Fitting a nanobody to a streptococcal DUF1934 protein

How can a binder cover a patch of oily side chains while also suiting the acidic and basic groups around it? That is the problem posed by this site on a DUF1934 domain-containing protein from Streptococcus sp. DD12, where a nanobody meets both strands and loops. All structures and binding outcomes here are computed estimates, and none has been measured.

Target sequence: MNTEIDVIEEVYQGEVVEKGATLYLRYRNQENEQVVLKGSDQEWVMSRFSRPKSIMRFSVEGLTQSFFVTHQGQLPIYIQTQSLVYEKNRSQVSMSYSLYLDAEGQEELAHYDLLVSWGNF

Starting nanobody: QVQLVESGGGLVQAGGSLRLACIASGRGFEFYDFAWFRQAPGKEREFVAAIKGFDSTTYYGESVKGRFTISRDNAKNTVYLQMNRLKPEDTAVYFCAARLVTRDGIRDPRRYDFWGQGTQVTVSS

Computed backbone of the complex, before any changes:
């Protein structure tokens, strides 16, 4: 039985900075928007400087409130992180998560798997 | 999760016009970016147009810029593609696609998670 999974792989030039226990990753995507990932053992935050700006928070300790910054104000979105694995010795972080319109998690809008690796290539 | 149904395709003479509609079901319409892609036989899927959630910023492929207009009607949960001055090379199956506004790569079909079944547009010379 063959199973095909669509995988998007992209490589960017970026910066890696460690401040204490927190790692910061910064790059510009294909639209030239700044993306900042920061995190540690149990929590990561991904900020994409787009319209709307998105600030997504990932934590295995439950549903987290994230938001979009629009010209009409901040609009909440909720993230359930099913897995978050940070392997500093492998320069990798991976997460599996779902997005919801409400804090009760009643209707899933989307589900994503994300793997981020960094290093000198 | 959002489900997409296209309509409005058909046969039209060169120089004519068609309006495609994409009806989205499900909650959270304004949280989605929508795009139209097209695929002619034997060719790769081509970006046609996109419209962002919230601020409705529009994007167009070079081959359709100035001739096609994408729009959205949040009250009807519908996205439109107005196609003017159609040419035989516009002949393709047109697909509506959607993704959450949290994604980047608005022209990249791999960045769209939800797809309609497609509607055929045929432009005769």

Numbering runs sequentially along each chain, not by an antibody scheme. Each mutant is made from, and compared with, the working design, meaning the best so far. Substituted residues are the binder's, and the residues they touch are the target's. Binder positions 26 to 32 lie in the CDR1 loop, 52 to 57 in CDR2, and 100 to 114 in CDR3.

Q: Binder Phe54 rests against Pro52, Phe68, Thr70 and Leu75. Asp108 lies near Glu10, Arg111 touches Ile8 and salt-bridges Glu10, and Asp113 hydrogen-bonds to Tyr112. True or false: with serine in place of Phe54, histidine in place of Asp108, serine in place of Arg111 and alanine in place of Asp113, predicted binding weakens.

A: True, greatly, and the starting design stays. No reliable bound arrangement emerges. Shrinking several contact residues at once may remove too much support.

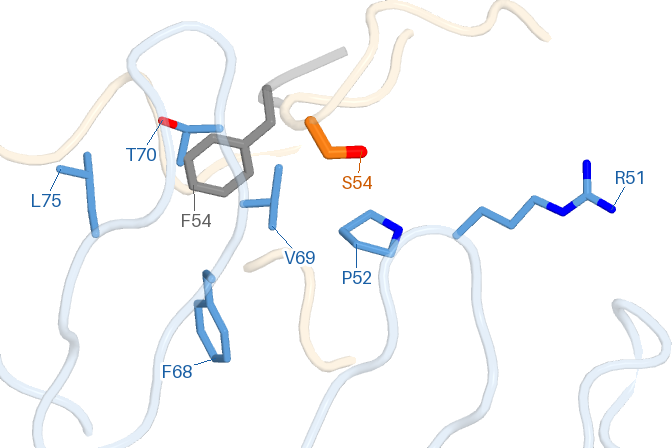
Serine in place of Phe54 near target Pro52, Phe68 and Leu75, with the old side chain gray, the new one orange and target residues blue. Here and below, any dashes link polar atoms that lie close in one sampled model; the description keeps to bonds found in a majority of the models.

Q: Binder Arg27 touches Leu101 and salt-bridges Asp102 and Glu107, and Thr57 hydrogen-bonds to Arg51. Thr102 touches Met56 and Phe68, Arg103 touches Tyr112, and both bond to Arg48 through their backbones. Is predicted affinity intact with lysine in place of Arg27, tyrosine in place of Thr57, valine in place of Thr102 and glutamate in place of Arg103?

A: Yes, it is about the same, so the working design stays. The salt bridges at 27 and the hydrogen bonds from 57 to Arg51 and 103 to Arg48 disappear. Val102 reaches Tyr112 and Glu103 hydrogen-bonds to it, so gains may offset losses.

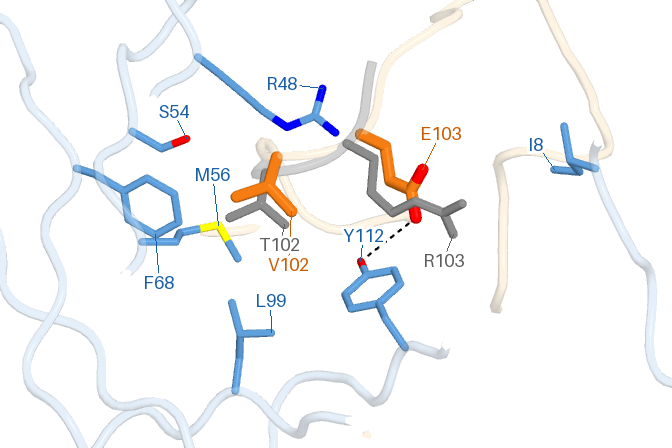
Valine in place of Thr102 and glutamate in place of Arg103, near target Arg48, Phe68 and Tyr112.

Q: Binder Tyr32 hydrogen-bonds to the backbone of Leu109. Is the mutant with tryptophan in place of Tyr32 predicted to bind worse?

A: No, the two are comparable, and tyrosine stays. Tryptophan lies against Leu109 without that bond, apparently an even trade.

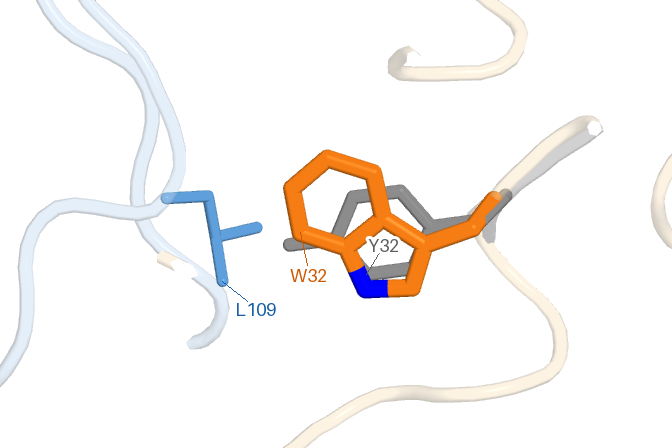
Tryptophan in place of Tyr32, beside target Leu109.

Q: Binder Gly26 grazes Glu107, Arg27 salt-bridges Asp102 and Glu107, Leu100 nestles against Leu99, Leu109 and Ala110, and Asp108 lies near Glu10. Up, down or flat: where does predicted binding go with isoleucine in place of Gly26, phenylalanine in place of Arg27, lysine in place of Leu100 and proline in place of Asp108?

A: Far down, and the mutant is dropped. It finds no dependable placement on the target. Burying lysine's charge among oily residues is one plausible cost, though no substitution is isolated.

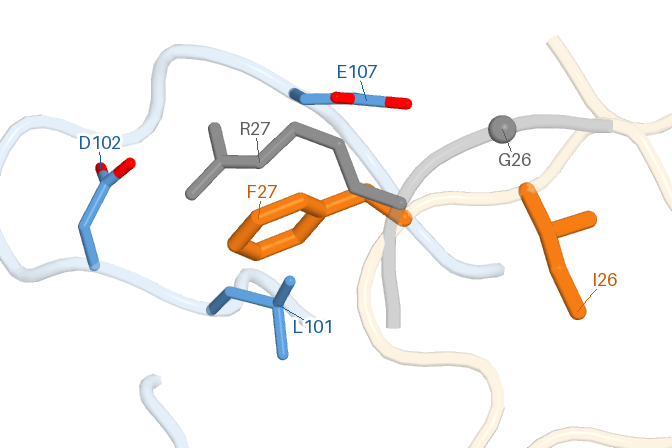
Phenylalanine in place of Arg27 and isoleucine in place of Gly26, overlaid on the earlier design's pose near target Leu101, Asp102 and Glu107.

Q: Binder Gly26 and Gly28 brush Glu107 and Leu101 respectively, flanking Arg27 and its salt bridges, while Asp55 pairs with Arg51. Say we put leucine in place of both Gly26 and Gly28, isoleucine in place of Arg27 and glutamate in place of Asp55. Predicted gain, loss or no real change?

A: A large loss, so nothing carries forward. The modelled complex is too uncertain to read. CDR1 may need the flexibility of its glycines.

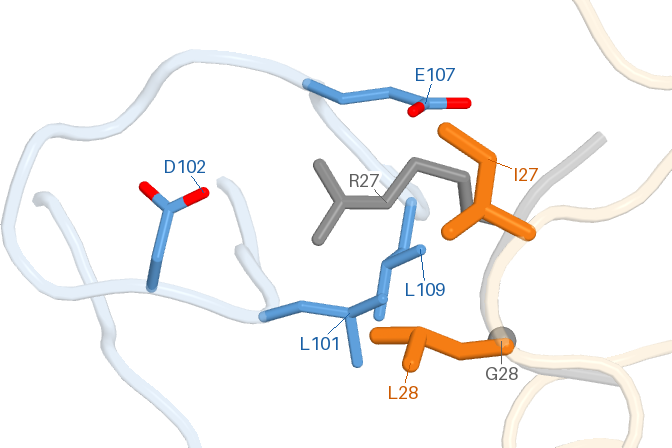
Isoleucine in place of Arg27 and leucine in place of Gly28, overlaid on the earlier design's pose near target Leu101, Glu107 and Leu109.

Q: Binder Phe31 touches Phe68 and Leu101, and Thr102 touches Met56 and Phe68. True or false: with tyrosine in place of Phe31 and isoleucine in place of Thr102, predicted binding weakens.

A: False, it improves, and this becomes the working design. Tyr31 adds contact with Ile77 and a hydrogen bond to the backbone of Pro76. Ile102 keeps its backbone bond to Arg48 and reaches Leu99 and Tyr112. An anchored hydroxyl and a better-filled hydrophobic patch could both contribute.

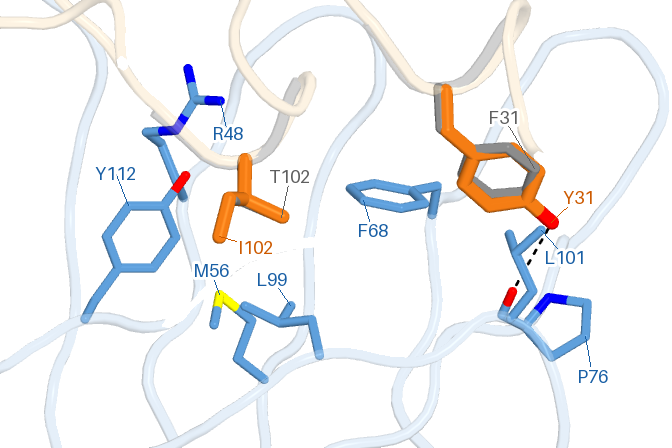
Isoleucine in place of Thr102 and tyrosine in place of Phe31, near target Met56, Phe68, Pro76 and Leu99.

Q: Binder Asp55 now only skims Arg51. Does lysine in place of Asp55 leave predicted affinity intact?

A: No, it drops, and aspartate stays. Lysine brings a positive charge close to Arg51, which probably repels it.

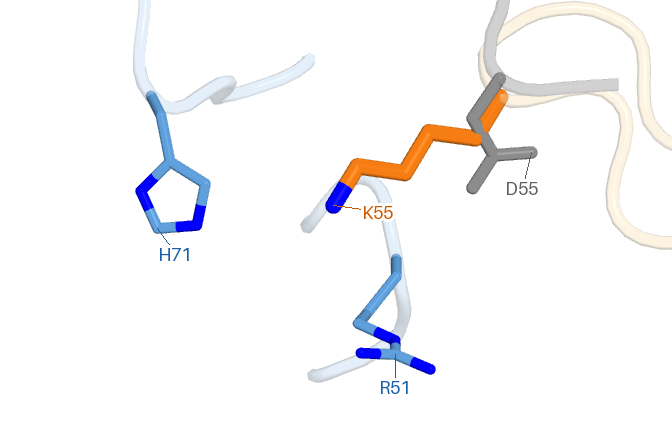
Lysine in place of Asp55, near target Arg51 and His71.

Q: Binder Arg111 touches Ile8 and salt-bridges Glu10. Is the mutant with tyrosine in place of Arg111 predicted to bind worse?

A: No, it is better, and tyrosine is kept. The ring lies against Ile8 and Glu10 and hydrogen-bonds to the latter. Binder Arg110 takes over the Glu10 salt bridge, and binder Asp104 gains one with Arg48. Tyrosine seems to add a snug fit without sacrificing charge pairing.

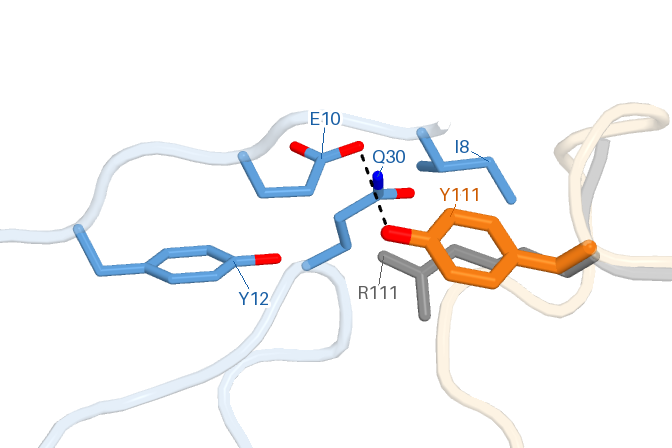
Tyrosine in place of Arg111, near target Ile8 and Glu10.

Q: Binder Arg27 touches Leu101 and pairs with Asp102, while Phe54 and Leu100 keep their original contacts. Asp104 bonds to Asn29 and Arg48 but sits near Glu31 and Glu33. Up, down or flat: where does predicted binding go with tyrosine in place of Arg27, leucine in place of Phe54, valine in place of Leu100 and proline in place of Asp104?

A: Up, and all four join the working design. Tyr27 lies against Leu101 and Glu107 and hydrogen-bonds to the backbone of Glu108. Leu54 and Val100 keep most of the earlier packing, and Pro104 rests on Arg48. Proline may ease acid repulsion and stiffen CDR3, but the credit cannot be divided.

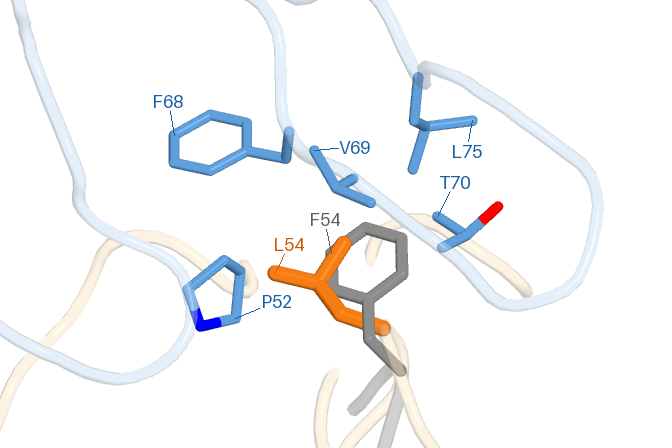
Leucine in place of Phe54, near target Pro52, Phe68 and Thr70.

Q: Binder Tyr31 bonds to the backbone of Pro76 amid Leu75, Ile77, Leu101 and Leu109. Arg103 touches Tyr112 and makes a backbone bond to Arg48. Say we put phenylalanine in place of Tyr31 and aspartate in place of Arg103. Predicted gain, loss or no real change?

A: A loss, so neither is kept. Phe31 gives up Leu75, Pro76 and Ile77 for Phe68, and Asp103 bonds to Tyr112 instead of Arg48. The missing hydroxyl is a likely contributor, though it is not tested alone.

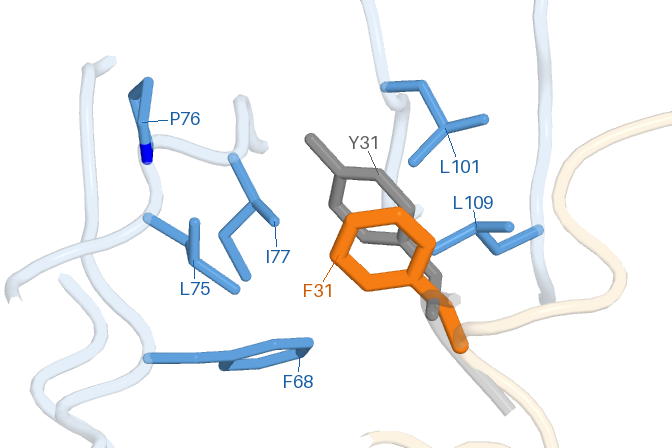
Phenylalanine in place of Tyr31, near target Phe68, Pro76 and Ile77.

Q: Binder Asp55 now makes a backbone bond to His71, and Arg110 touches Ile8 and salt-bridges Glu10. True or false: with glutamine in place of Asp55 and isoleucine in place of Arg110, predicted binding weakens.

A: True, sharply, and the working design stands. Gln55 rests against Arg51 and Pro52 without the His71 bond. Ile110 still touches Ile8 but cannot balance Glu10's charge, which may matter with binder Asp108 nearby.

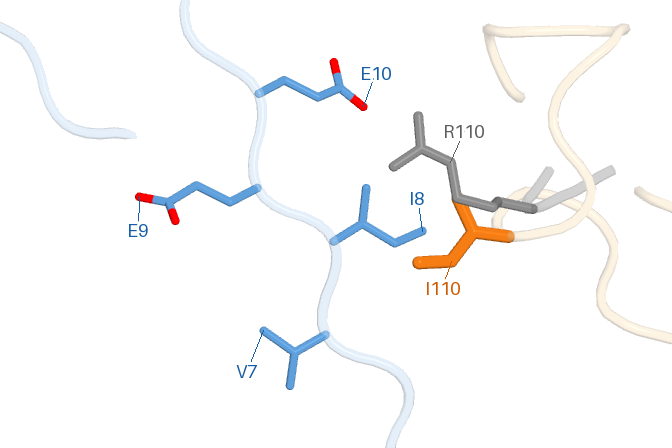
Isoleucine in place of Arg110, near target Ile8 and Glu10.

Q: Binder Tyr27 and Tyr32 bond to the backbones of Glu108 and Leu109 respectively, Ile102 touches Met56, Phe68 and Leu99, and Arg110 pairs with Glu10. Is predicted affinity intact with asparagine in place of Tyr27, tyrosine in place of Ile102 and lysine in place of both Tyr32 and Arg110?

A: No, it falls steeply, and the mutant is dropped. Lys110 keeps the salt bridge and Tyr102 adds a hydrogen bond to Tyr97, but Asn27 and Lys32 hardly reach the target. Losing these two CDR1 rings probably loosens that side of the interface.

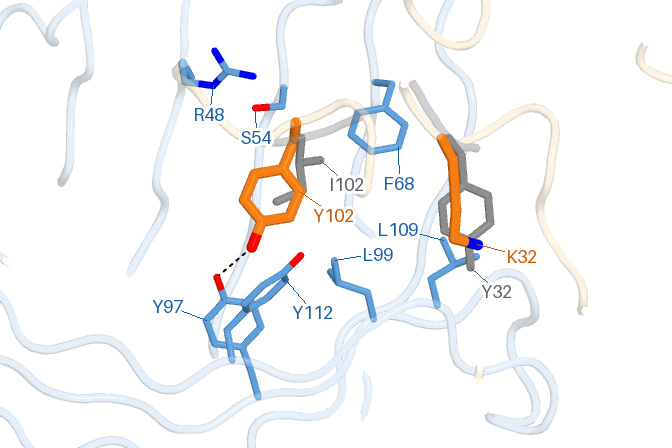
Tyrosine in place of Ile102 and lysine in place of Tyr32, near target Phe68, Tyr97 and Leu109.

Q: Binder Tyr27 touches Leu101 and Glu107 and bonds to Glu108, while Phe114 grazes Leu109. Is the mutant with lysine in place of Tyr27 and isoleucine in place of Phe114 predicted to bind worse?

A: Yes, worse, so neither stays. Lys27 salt-bridges Glu107 but loses Leu101 and Glu108, and Ile114 makes no lasting contact. An exposed charge pair may not repay what the ring supplied.

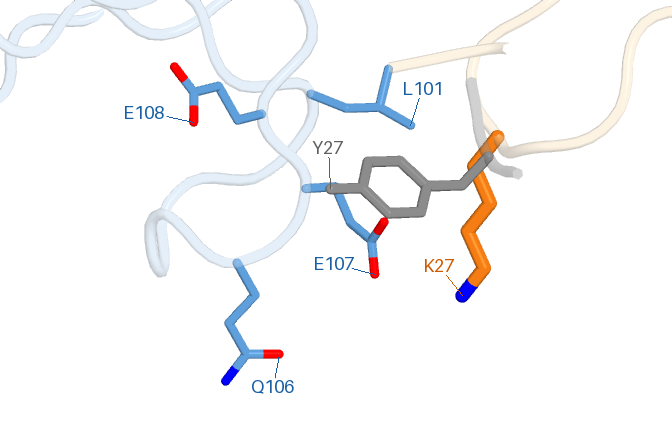
Lysine in place of Tyr27, near target Leu101, Glu107 and Glu108.

Q: Binder Gly28 brushes Leu101 and Leu109, Val101 brushes Arg48 and Ile77, Ile102 fills the patch around Met56, and Pro104 rests on Arg48. Up, down or flat: where does predicted binding go with phenylalanine in place of Gly28, isoleucine in place of Val101, glutamate in place of Ile102 and asparagine in place of Pro104?

A: Far down, and none is kept. Phe28 meets Leu101, the new isoleucine meets Ile77, and Asn104 bonds to Asn29. Glu102 bonds to Arg48 and Ser54 but loses Leu99. Holding a charge against Met56 and Phe68 may cost more than these bonds return.

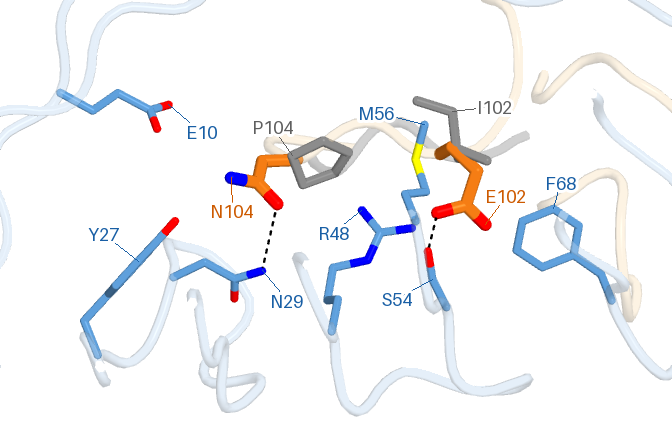
Glutamate in place of Ile102 and asparagine in place of Pro104, near target Asn29, Arg48, Met56 and Phe68.

Q: Binder Tyr32 bonds to Leu109, and Leu54 touches Pro52, Phe68 and Thr70. Arg103 and Ile106 make backbone bonds to Arg48 and Glu31 respectively. Say we put lysine in place of Tyr32 and tyrosine in place of each of Leu54, Arg103 and Ile106. Predicted gain, loss or no real change?

A: A large loss, leaving the working design unchanged. Lys32 scarcely meets Leu109, Tyr54 trades Phe68 for Leu75, and both CDR3 backbone bonds vanish. The bulky rings may displace that loop.

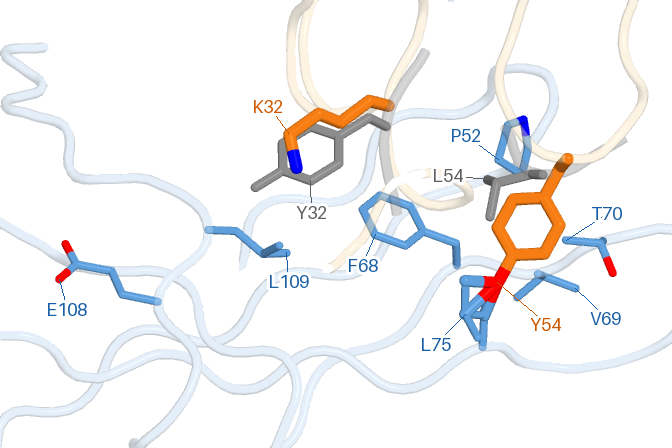
Tyrosine in place of Leu54 and lysine in place of Tyr32, near target Pro52, Leu75 and Leu109.

Q: Binder Val100 touches Leu99 and Leu109, while Arg103, Gly105 and Tyr111 hydrogen-bond to Arg48, Glu31 and Glu10 respectively. True or false: with methionine in place of Val100, phenylalanine in place of Arg103, leucine in place of Gly105 and histidine in place of Tyr111, predicted binding weakens.

A: True, and the mutant is set aside. Met100 reaches Ala110 and Tyr112, and Leu105 adds Gln30. However, Phe103 loses the Arg48 bond, His111 the Glu10 bond, and binder Ile106 its Glu31 bond. The extra packing apparently fails to compensate.

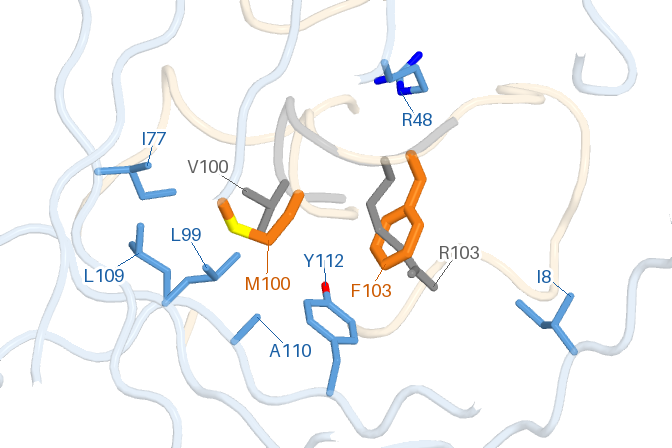
Methionine in place of Val100 and phenylalanine in place of Arg103, near target Arg48, Leu99 and Tyr112.

Q: Binder Tyr111 touches Ile8 and hydrogen-bonds to Glu10. Does glutamate in place of Tyr111 leave predicted affinity intact?

A: No, it drops, and tyrosine stays. Glutamate loses both contacts and sets a negative charge beside Glu10, probably causing repulsion.

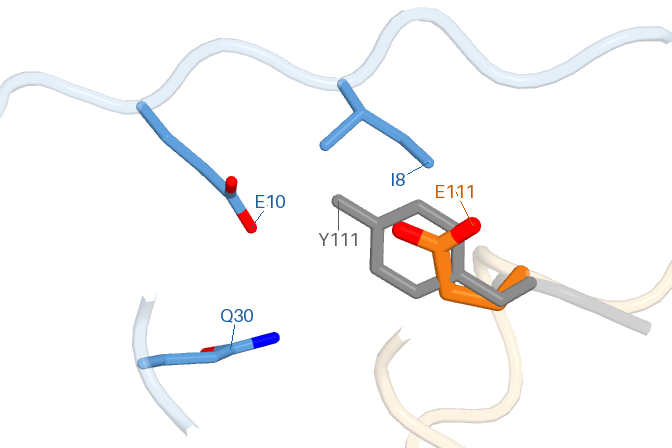
Glutamate in place of Tyr111, near target Ile8 and Glu10.

The best design overall carries the substitutions Tyr27, Tyr31, Leu54, Val100, Ile102, Pro104 and Tyr111. It is predicted to bind far better than the starting nanobody, with a confidently modelled interface.

Final sequence: QVQLVESGGGLVQAGGSLRLACIASGYGFEYYDFAWFRQAPGKEREFVAAIKGLDSTTYYGESVKGRFTISRDNAKNTVYLQMNRLKPEDTAVYFCAARVVIRPGIRDPRYYDFWGQGTQVTVSS

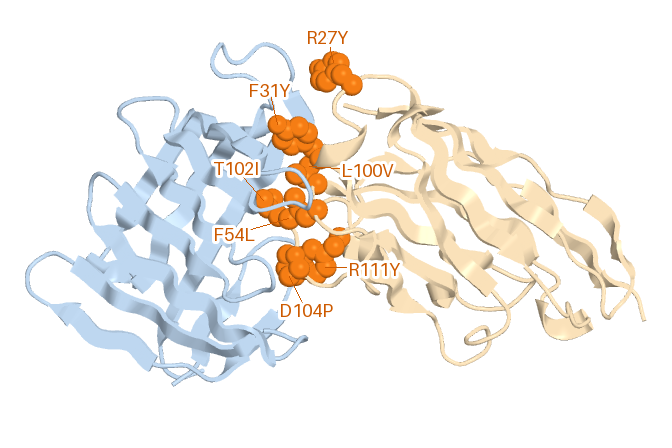
The whole final complex, with the target pale blue, the binder pale orange and side chains that differ from the start as orange spheres.

For this target, the predictions favor hydrophobic side chains at binder positions 54, 100 and 102, covering the surface around target Met56, Phe68, Leu99 and Leu109. They favor tyrosines at binder 27, 31 and 111, combining packing with hydrogen bonds to target Glu108, Pro76 and Glu10, and an aromatic ring at 32. They also favor a positive charge at binder 110, proline at 104, and a CDR3 backbone that keeps its bonds to target Arg48 and Glu31. Of these substitutions, only Tyr111 improves the prediction in a test on its own.

The clearest things to avoid are like charges: lysine at binder 55 beside target Arg51, and glutamate at binder 111 beside target Glu10. Charges at binder 100 or 102 and bulky replacements for the glycines at 26 and 28 also look unfavorable, though they appear only alongside other substitutions.